# Substitutions in a nanobody against a Mageeibacillus indolicus HMA domain protein

The target was an HMA (heavy-metal-associated) domain-containing protein from Mageeibacillus indolicus.

Target sequence: MSLFGIKPNNNKYEITLHVKGMMCSHCEAMVNKALDVIPGIISHSAAAATGEVRIIAGEVLSEEMLAGAVTGLGYQLIDYQIRKL

The site was mostly helical, covering one stretch from A29 to V37 and another from M65 to L73, with loop residues C24 to H26, I38 and P39 alongside. The binder was a 122-residue nanobody, numbered sequentially rather than by an antibody scheme.

Starting design: QVQLVESGGGLVQAGGSLRLSCAASGSIFYIITMGWYRQAPGKQRELVAVINFLGFTKYADSVEGRSTISSDNAKNTVYLQLSSLKPEDTAVYYCNADLTLLDDPSKLYDYWGQGTQVTVSS

In silico complex, binder last:
Amino acid sequence: MSLFGIKPNNNKYEITLHVKGMMCSHCEAMVNKALDVIPGIISHSAAAATGEVRIIAGEVLSEEMLAGAVTGLGYQLIDYQIRKL
Amino acid sequence: QVQLVESGGGLVQAGGSLRLSCAASGSIFYIITMGWYRQAPGKQRELVAVINFLGFTKYADSVEGRSTISSDNAKNTVYLQLSSLKPEDTAVYYCNADLTLLDDPSKLYDYWGQGTQVTVSS
């Protein structure tokens, strides 16, 4: 339902981050913990073995915001890719 | 080591409000998330509200619209404002923090307070 006839946004995006500095399963847990609270994220995963963080979101999440989350945990964002699903 | 100290619990009438506080202190730490859980007699501990280091918040459906979590980063303190309290909000409320320590920044530590009782009478 919309207050002014605006339909709900049905867009989904896949965001793939490559992150330097994730060395272990605890690093995965820290990334996942930070992402759990961010609105717009439908699901997420982090793999320390590859440095990959994959996010499914209902809206575009900016590289700048996600870089801030990653650097705030002590890691470095190497690459940000987004595609509409 | 890190200690979490809750305050602000007590007895309140239905429809009333309470503000819970949780202060973190101890070793040099960096908080990833901080928040509140509650456990009523005979029930499992459940999330009430959480805030992360970026300032994003999430609330349990059972308290959405009736609770507000906020932080004072200068004091390493989070607050939970509960309003329109109901007898079913009666529980022990626990502060929780997930954090890293300066000397072991690759490990996520999980700390809990001892809990503060909230009792809502009808």
């Amino acid at each position: 339902m919309s207050l002014f006839g605006i339909k709900p946004n049905n867009n989904k995006y896949e965001i793939t981050l490559h992150v330097k500095g994730m060395m272990c399963s605890h690093c995965e847990a820290m990334v996942n913990k930070a992402l759990d609270v961010i609105p717009g994220i439908i699901s997420h995963s982090a793999a320390a073995a590859t440095g990959e963080v994959r996010i499914i979101a209902g809206e575009v999440l900016s590289e700048e915001m996600l870089a801030g989350a990653v650097t705030g945990l002590g890691y470095q964002l190497i690459d940000y890719q987004i595609r509409k699903l | 080591q890190v200690q979490l100290v809750e305050s602000g619990g007590g007895l309140v009438q239905a429809g009333g409000s309470l503000r819970l506080s949780c202060a973190a202190s101890g070793s040099i730490f960096y908080i990833i998330t901080m928040g509140w859980y509650r456990q009523a007699p005979g029930k499992q501990r459940e999330l009430v509200a959480v805030i992360n280091f970026l300032g994003f918040t999430k609330y349990a459906d059972s308290v959405e619209g009736r609770s507000t979590i906020s932080s004072d980063n200068a004091k390493n303190t989070v607050y939970l404002q509960l309003s329109s309290l109901k007898p079913e909000d009666t529980a022990v409320y626990y502060c929780n923090a997930d954090l890293t320590l300066l000397d072991d920044p690759s490990k996520l530590y999980d700390y809990w307070g001892q809990g503060t009782q909230v009792t809502v009478s009808s």

All structures and binding effects here were computed, not measured, and may be mistaken. Each variant was built on the current lead and compared with it.

## V50M and L108K

Binder V50 in CDR2 rested on target V37, and L108 in CDR3 on target A29. Together, these substitutions greatly weakened predicted binding. No reliable pose emerged. A longer side chain or a new charge could have upset these small hydrophobic contacts, but the effects could not be separated.

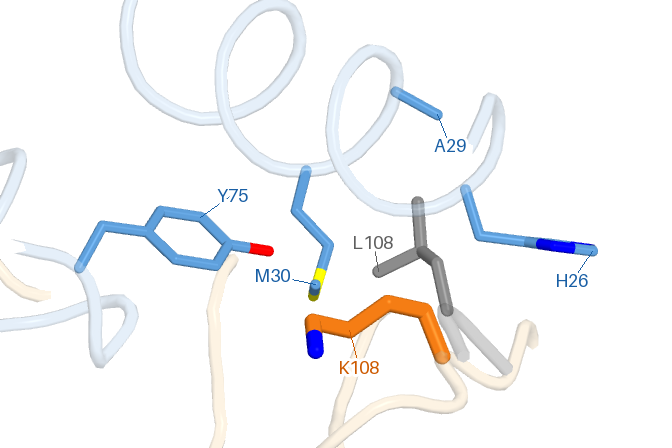
L108K laid onto the earlier pose near target H26, A29 and M30, with the old side chain gray, the new one orange and target residues blue. Each close-up shows one of several predicted models, with close polar atoms joined by dashes; some don't hold up in repeat predictions, and the text doesn't count them.

## L54Y

L54 in CDR2 sat against target A69. Honestly, the tyrosine mutant looked like a big step backward in the predictions. Its placement was uncertain, and a rigid ring may have been too bulky so close to the helix.

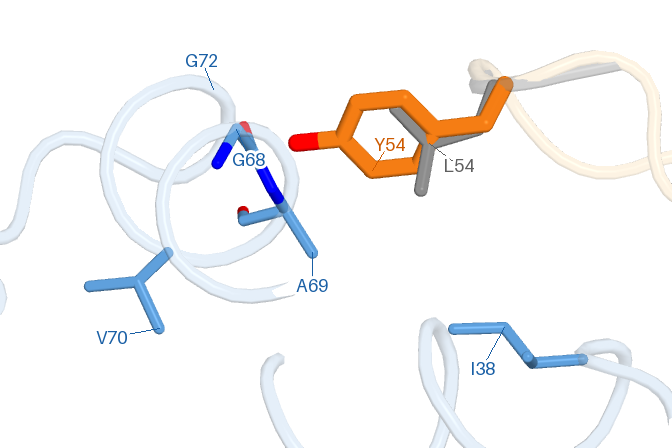
L54Y laid onto the earlier pose near target I38, G68, A69 and G72.

## L54F

Phenylalanine replaced the same leucine beside target A69. Binding-wise, the variant was predicted to be badly impaired. It also lacked a dependable pose, which suggested that the ring, more than tyrosine's hydroxyl, was the problem.

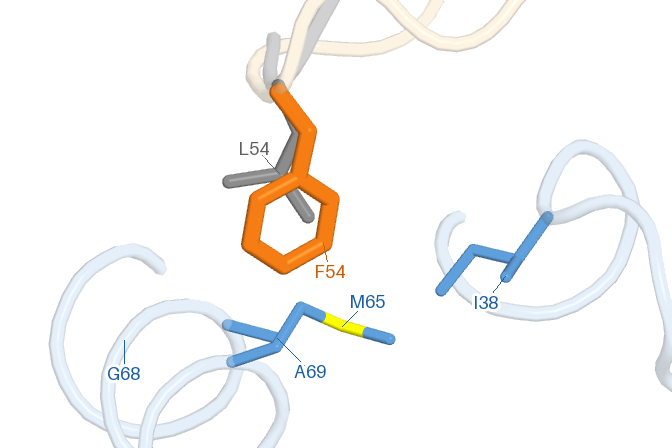
L54F with target I38, M65, G68 and A69.

## F56Y

F56 in CDR2 covered target V37, I38, P39 and M65. The change seemed to do essentially nothing to modelled binding. Tyrosine kept the same contacts, so the patch apparently accepted a hydroxyl without rewarding it. The starting design remained the current lead.

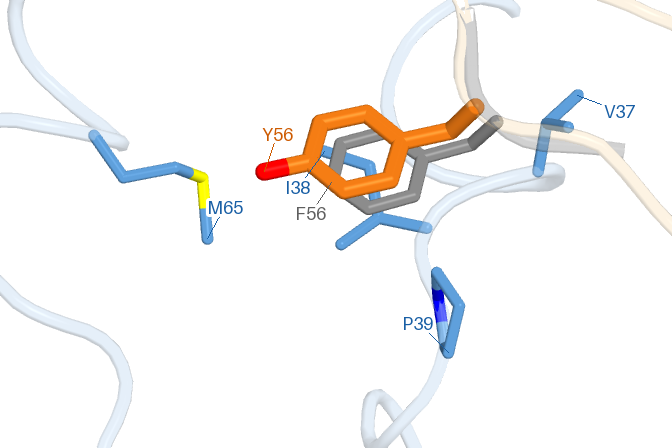
F56Y with target V37, I38, P39 and M65.

## F53H

F53 in CDR2 spanned both target helices, touching A34, A69, G72 and L73. F53H weakened predicted binding. The complex could not be modelled confidently, but a smaller, polar ring was plausibly a poor match for this nonpolar surface.

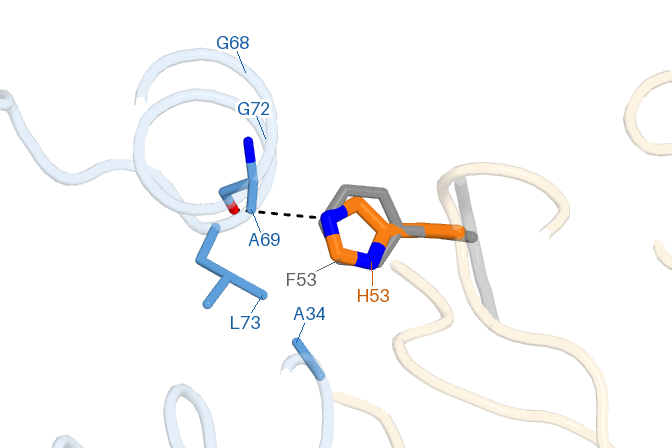
F53H with target A34, A69, G72 and L73.

## N52D and F53Y

N52 in CDR2 hydrogen-bonded to the backbone of target A34 and touched V37, while F53 lay between the helices. The pair made for a much worse predicted binder, with no trustworthy pose. Aspartate lacks asparagine's hydrogen-bond donor, and tyrosine brings a hydroxyl to a greasy surface, so either could have been responsible.

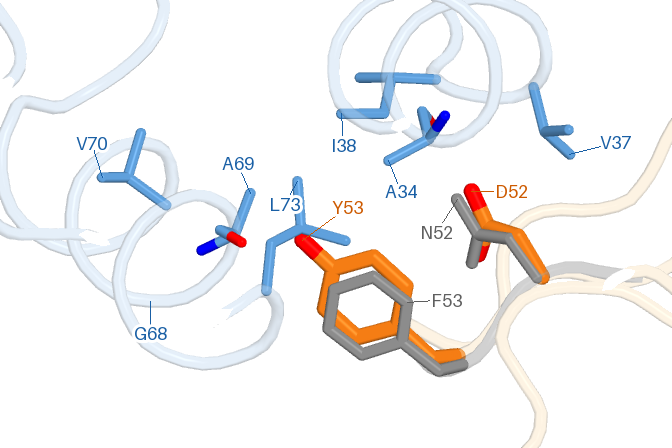
N52D and F53Y laid onto the earlier pose near target A34, V37, A69 and L73.

## Y30S and K58Y

Y30 in CDR1 hydrogen-bonded to the backbone of target G72. K58 in CDR2 did likewise with target D36 and leaned on V37. These binder substitutions sharply weakened computed binding and left the pose unresolved. Losing the ring at 30 or the flexible amine at 58 might each have mattered.

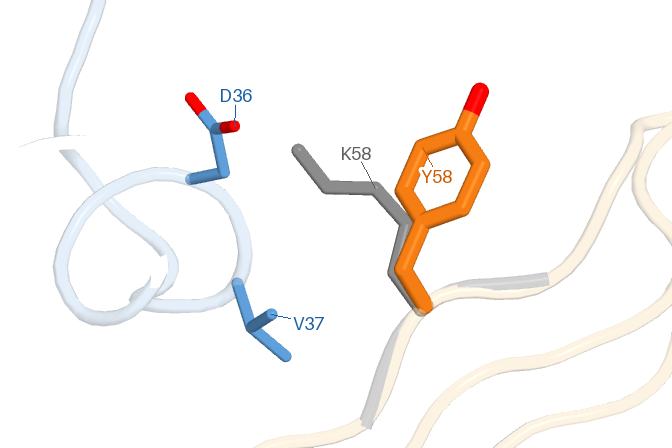
K58Y laid onto the earlier pose near target D36 and V37.

## F53L

Leucine replaced the ring that touched target A34, A69, G72 and L73. The mutant looked like a step backward in the modelling, and no convincing pose was found. Taken with histidine, this suggested that the spot needed both the breadth and the nonpolar character of phenylalanine.

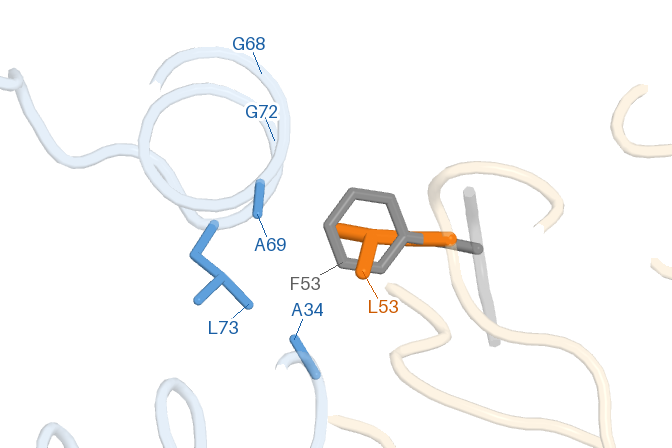
F53L with target A34, A69, G72 and L73.

## Y30F

This substitution removed the hydroxyl from Y30, which had bonded to the backbone of target G72. Predicted binding improved, and the variant became the current lead. F30 only grazed target G72 and L73, while binder I32 gained contact with target M30. Giving up the hydrogen bond may have let CDR1 settle more favorably.

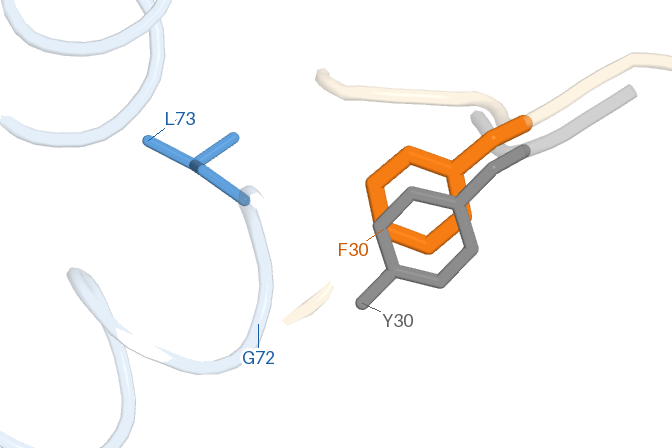
Y30F with target G72 and L73.

## K58T and L108M

K58 bonded to the backbone of target D36 and touched V37. L108 now lay on target A29 and M30, with a backbone hydrogen bond to H26. The double change seemed to hurt modelled binding. T58 bonded to the V37 backbone instead, and M108 added target K33 but lost the H26 bond. Either trade could have been unfavorable.

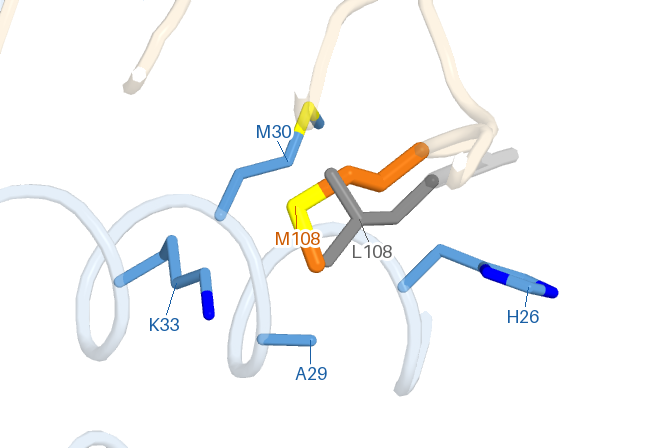
L108M with target H26, A29, M30 and K33.

## N52L

N52 bonded to the backbone of target A34, next to V37. N52L severely weakened predicted binding. No credible pose remained. Neither leucine nor the aspartate tried earlier can donate a side-chain hydrogen bond, so the amide was probably important.

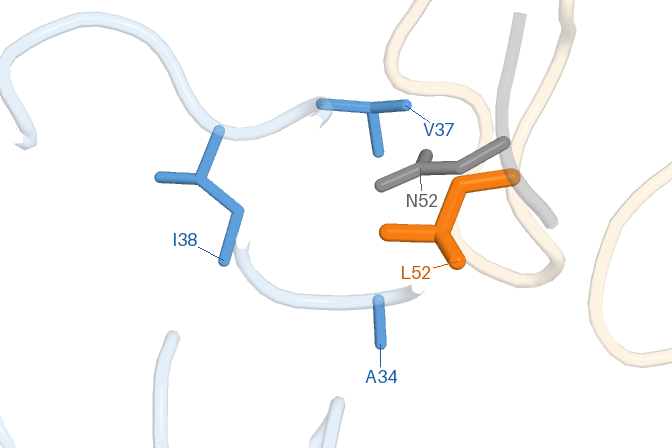
N52L with target A34, V37 and I38.

## K107I

K107 in CDR3 rested against target H26. Isoleucine made for a better predicted binder and was carried forward alongside Y30F. I107 only brushed target H26 and M30, so the contacts did not explain the gain. Removing a charge or stiffening the loop may have contributed.

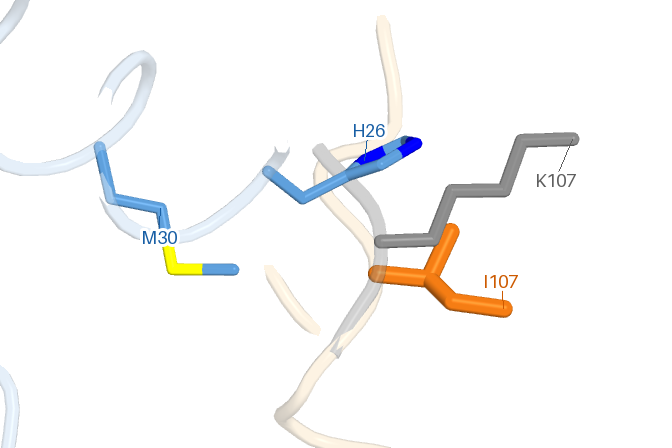
K107I with target H26 and M30.

## I32L

I32 in CDR1 nestled against target M30, K33, A34 and L73. Swapping it for its isomer greatly weakened computed binding. L32 kept M30 and K33 but lost A34 and L73, and binder L108 lost its backbone bond to target H26. Isoleucine's branching close to the backbone apparently fitted the space between the helices better.

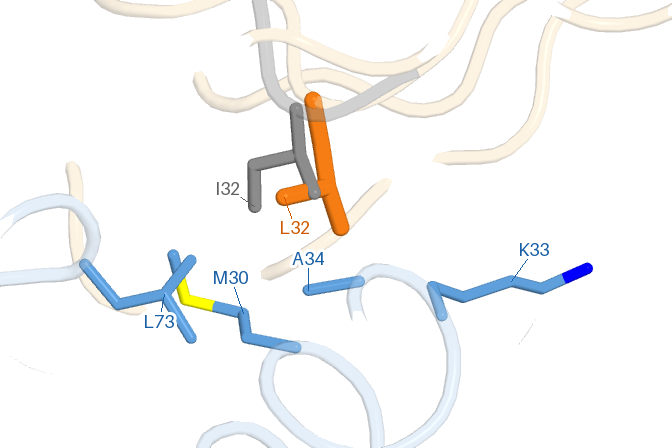
I32L with target M30, K33, A34 and L73.

## L54Q and F56Y

L54 touched target A69, and F56 covered target V37, I38, P39 and M65. This mutant looked like an improvement in the predictions, and both substitutions entered the current lead. Q54 hydrogen-bonded to the backbone of target M65 and lay along G68 and A69, while Y56 kept the old contacts. Binder F53 regained target A34, and L108 reached target K33.

Since F56Y alone had been neutral in the starting design, glutamine was the likelier source of the gain. Its slim, flexible side chain could apparently follow the helix where rings could not.

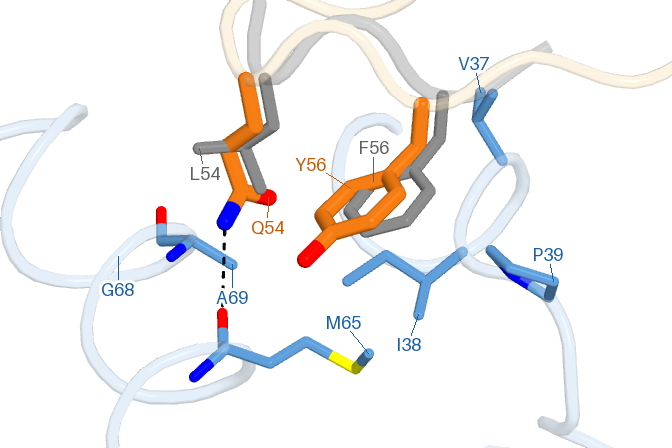
L54Q and F56Y with target V37, I38, P39, M65, G68 and A69.

## F30M and L108F

Binder F30 skimmed target G72 and L73. L108 touched target H26, A29, M30 and K33 and made a backbone bond to H26. Binding-wise, the variant was predicted to be heavily impaired. The new methionine packed against target L73, but F108 lost A29, and binder I107 lost target H26. A bulky ring might have displaced CDR3, though the methionine could not be ruled out.

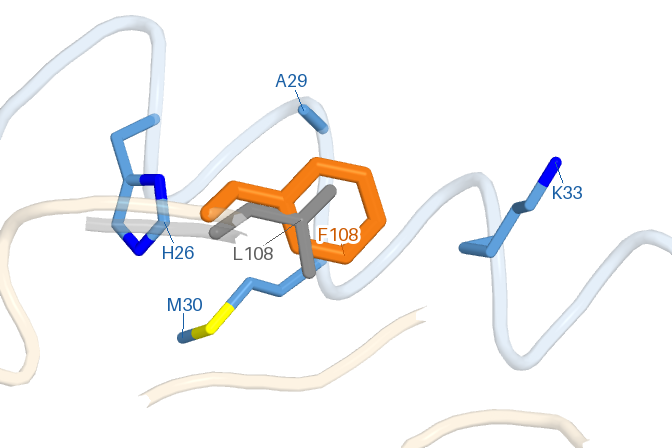
L108F with target H26, A29, M30 and K33.

## F30D

F30 had only light contact with target G72 and L73. The change to aspartate seemed to hurt predicted binding badly, and no reliable pose was obtained. A charge probably suited this nonpolar edge poorly, and the ring may also have supported CDR1.

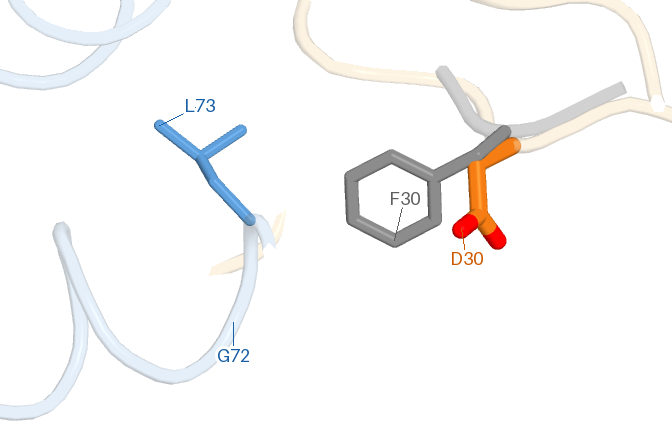
F30D laid onto the earlier pose near target G72 and L73.

## Q54E

Q54 bonded to the backbone of target M65 and touched G68 and A69. Q54E strongly weakened modelled binding, leaving the pose uncertain. Glutamate has nearly the same shape but cannot donate to a backbone carbonyl. Since leucine had been tolerated without that bond, the negative charge was probably a further cost.

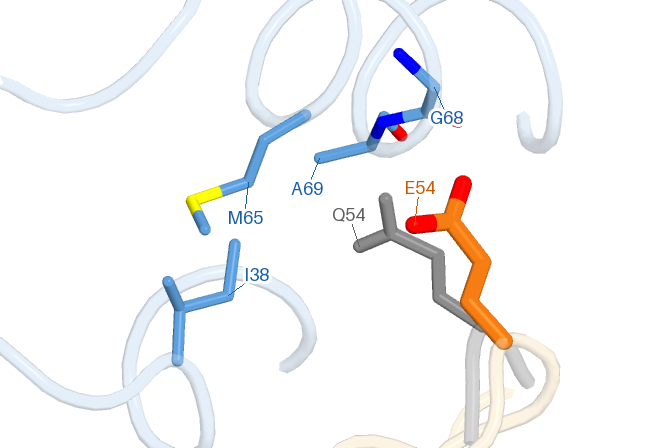
Q54E laid onto the earlier pose near target I38, M65, G68 and A69.

## The final design and what the target wants

The best design carried Y30F, L54Q, F56Y and K107I. It was predicted to bind far better than the start, with a confidently modelled interface.

Final design: QVQLVESGGGLVQAGGSLRLSCAASGSIFFIITMGWYRQAPGKQRELVAVINFQGYTKYADSVEGRSTISSDNAKNTVYLQLSSLKPEDTAVYYCNADLTLLDDPSILYDYWGQGTQVTVSS

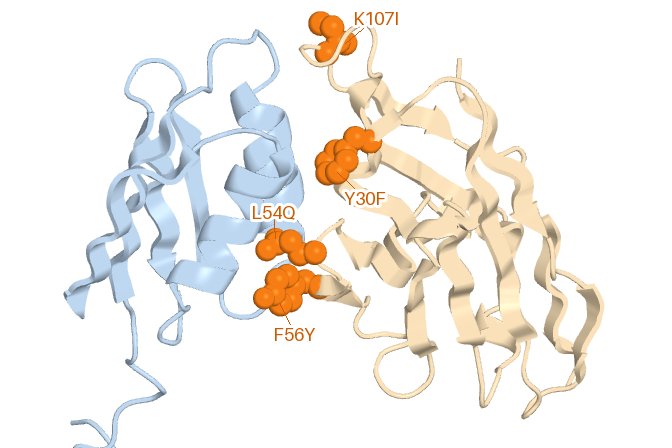
The whole final complex, with the target pale blue, the binder pale orange and side chains that differ from the start as orange spheres.

The predictions favored closely fitted nonpolar side chains between the target's helices: isoleucine at binder position 32 and phenylalanine at 53. Either phenylalanine or tyrosine served at 56, over target V37 to P39 and M65. At the edges, phenylalanine was preferred at 30 and isoleucine at 107, despite light contact.

They also favored neutral amides facing the target backbone, with N52 bonding to target A34 and Q54 to target M65. Binder V50, K58 and L108 seemed worth keeping, although they were only changed in pairs. The salt bridge from binder D98 to target K33 and the backbone bond from binder S106 to target H26 were present in the final model but untested.

The substitutions to avoid, according to the predictions, were acids at binder positions 30 and 54, rings at 54, smaller side chains at 53, loss of the amide at 52, and even a swap as mild as leucine at 32.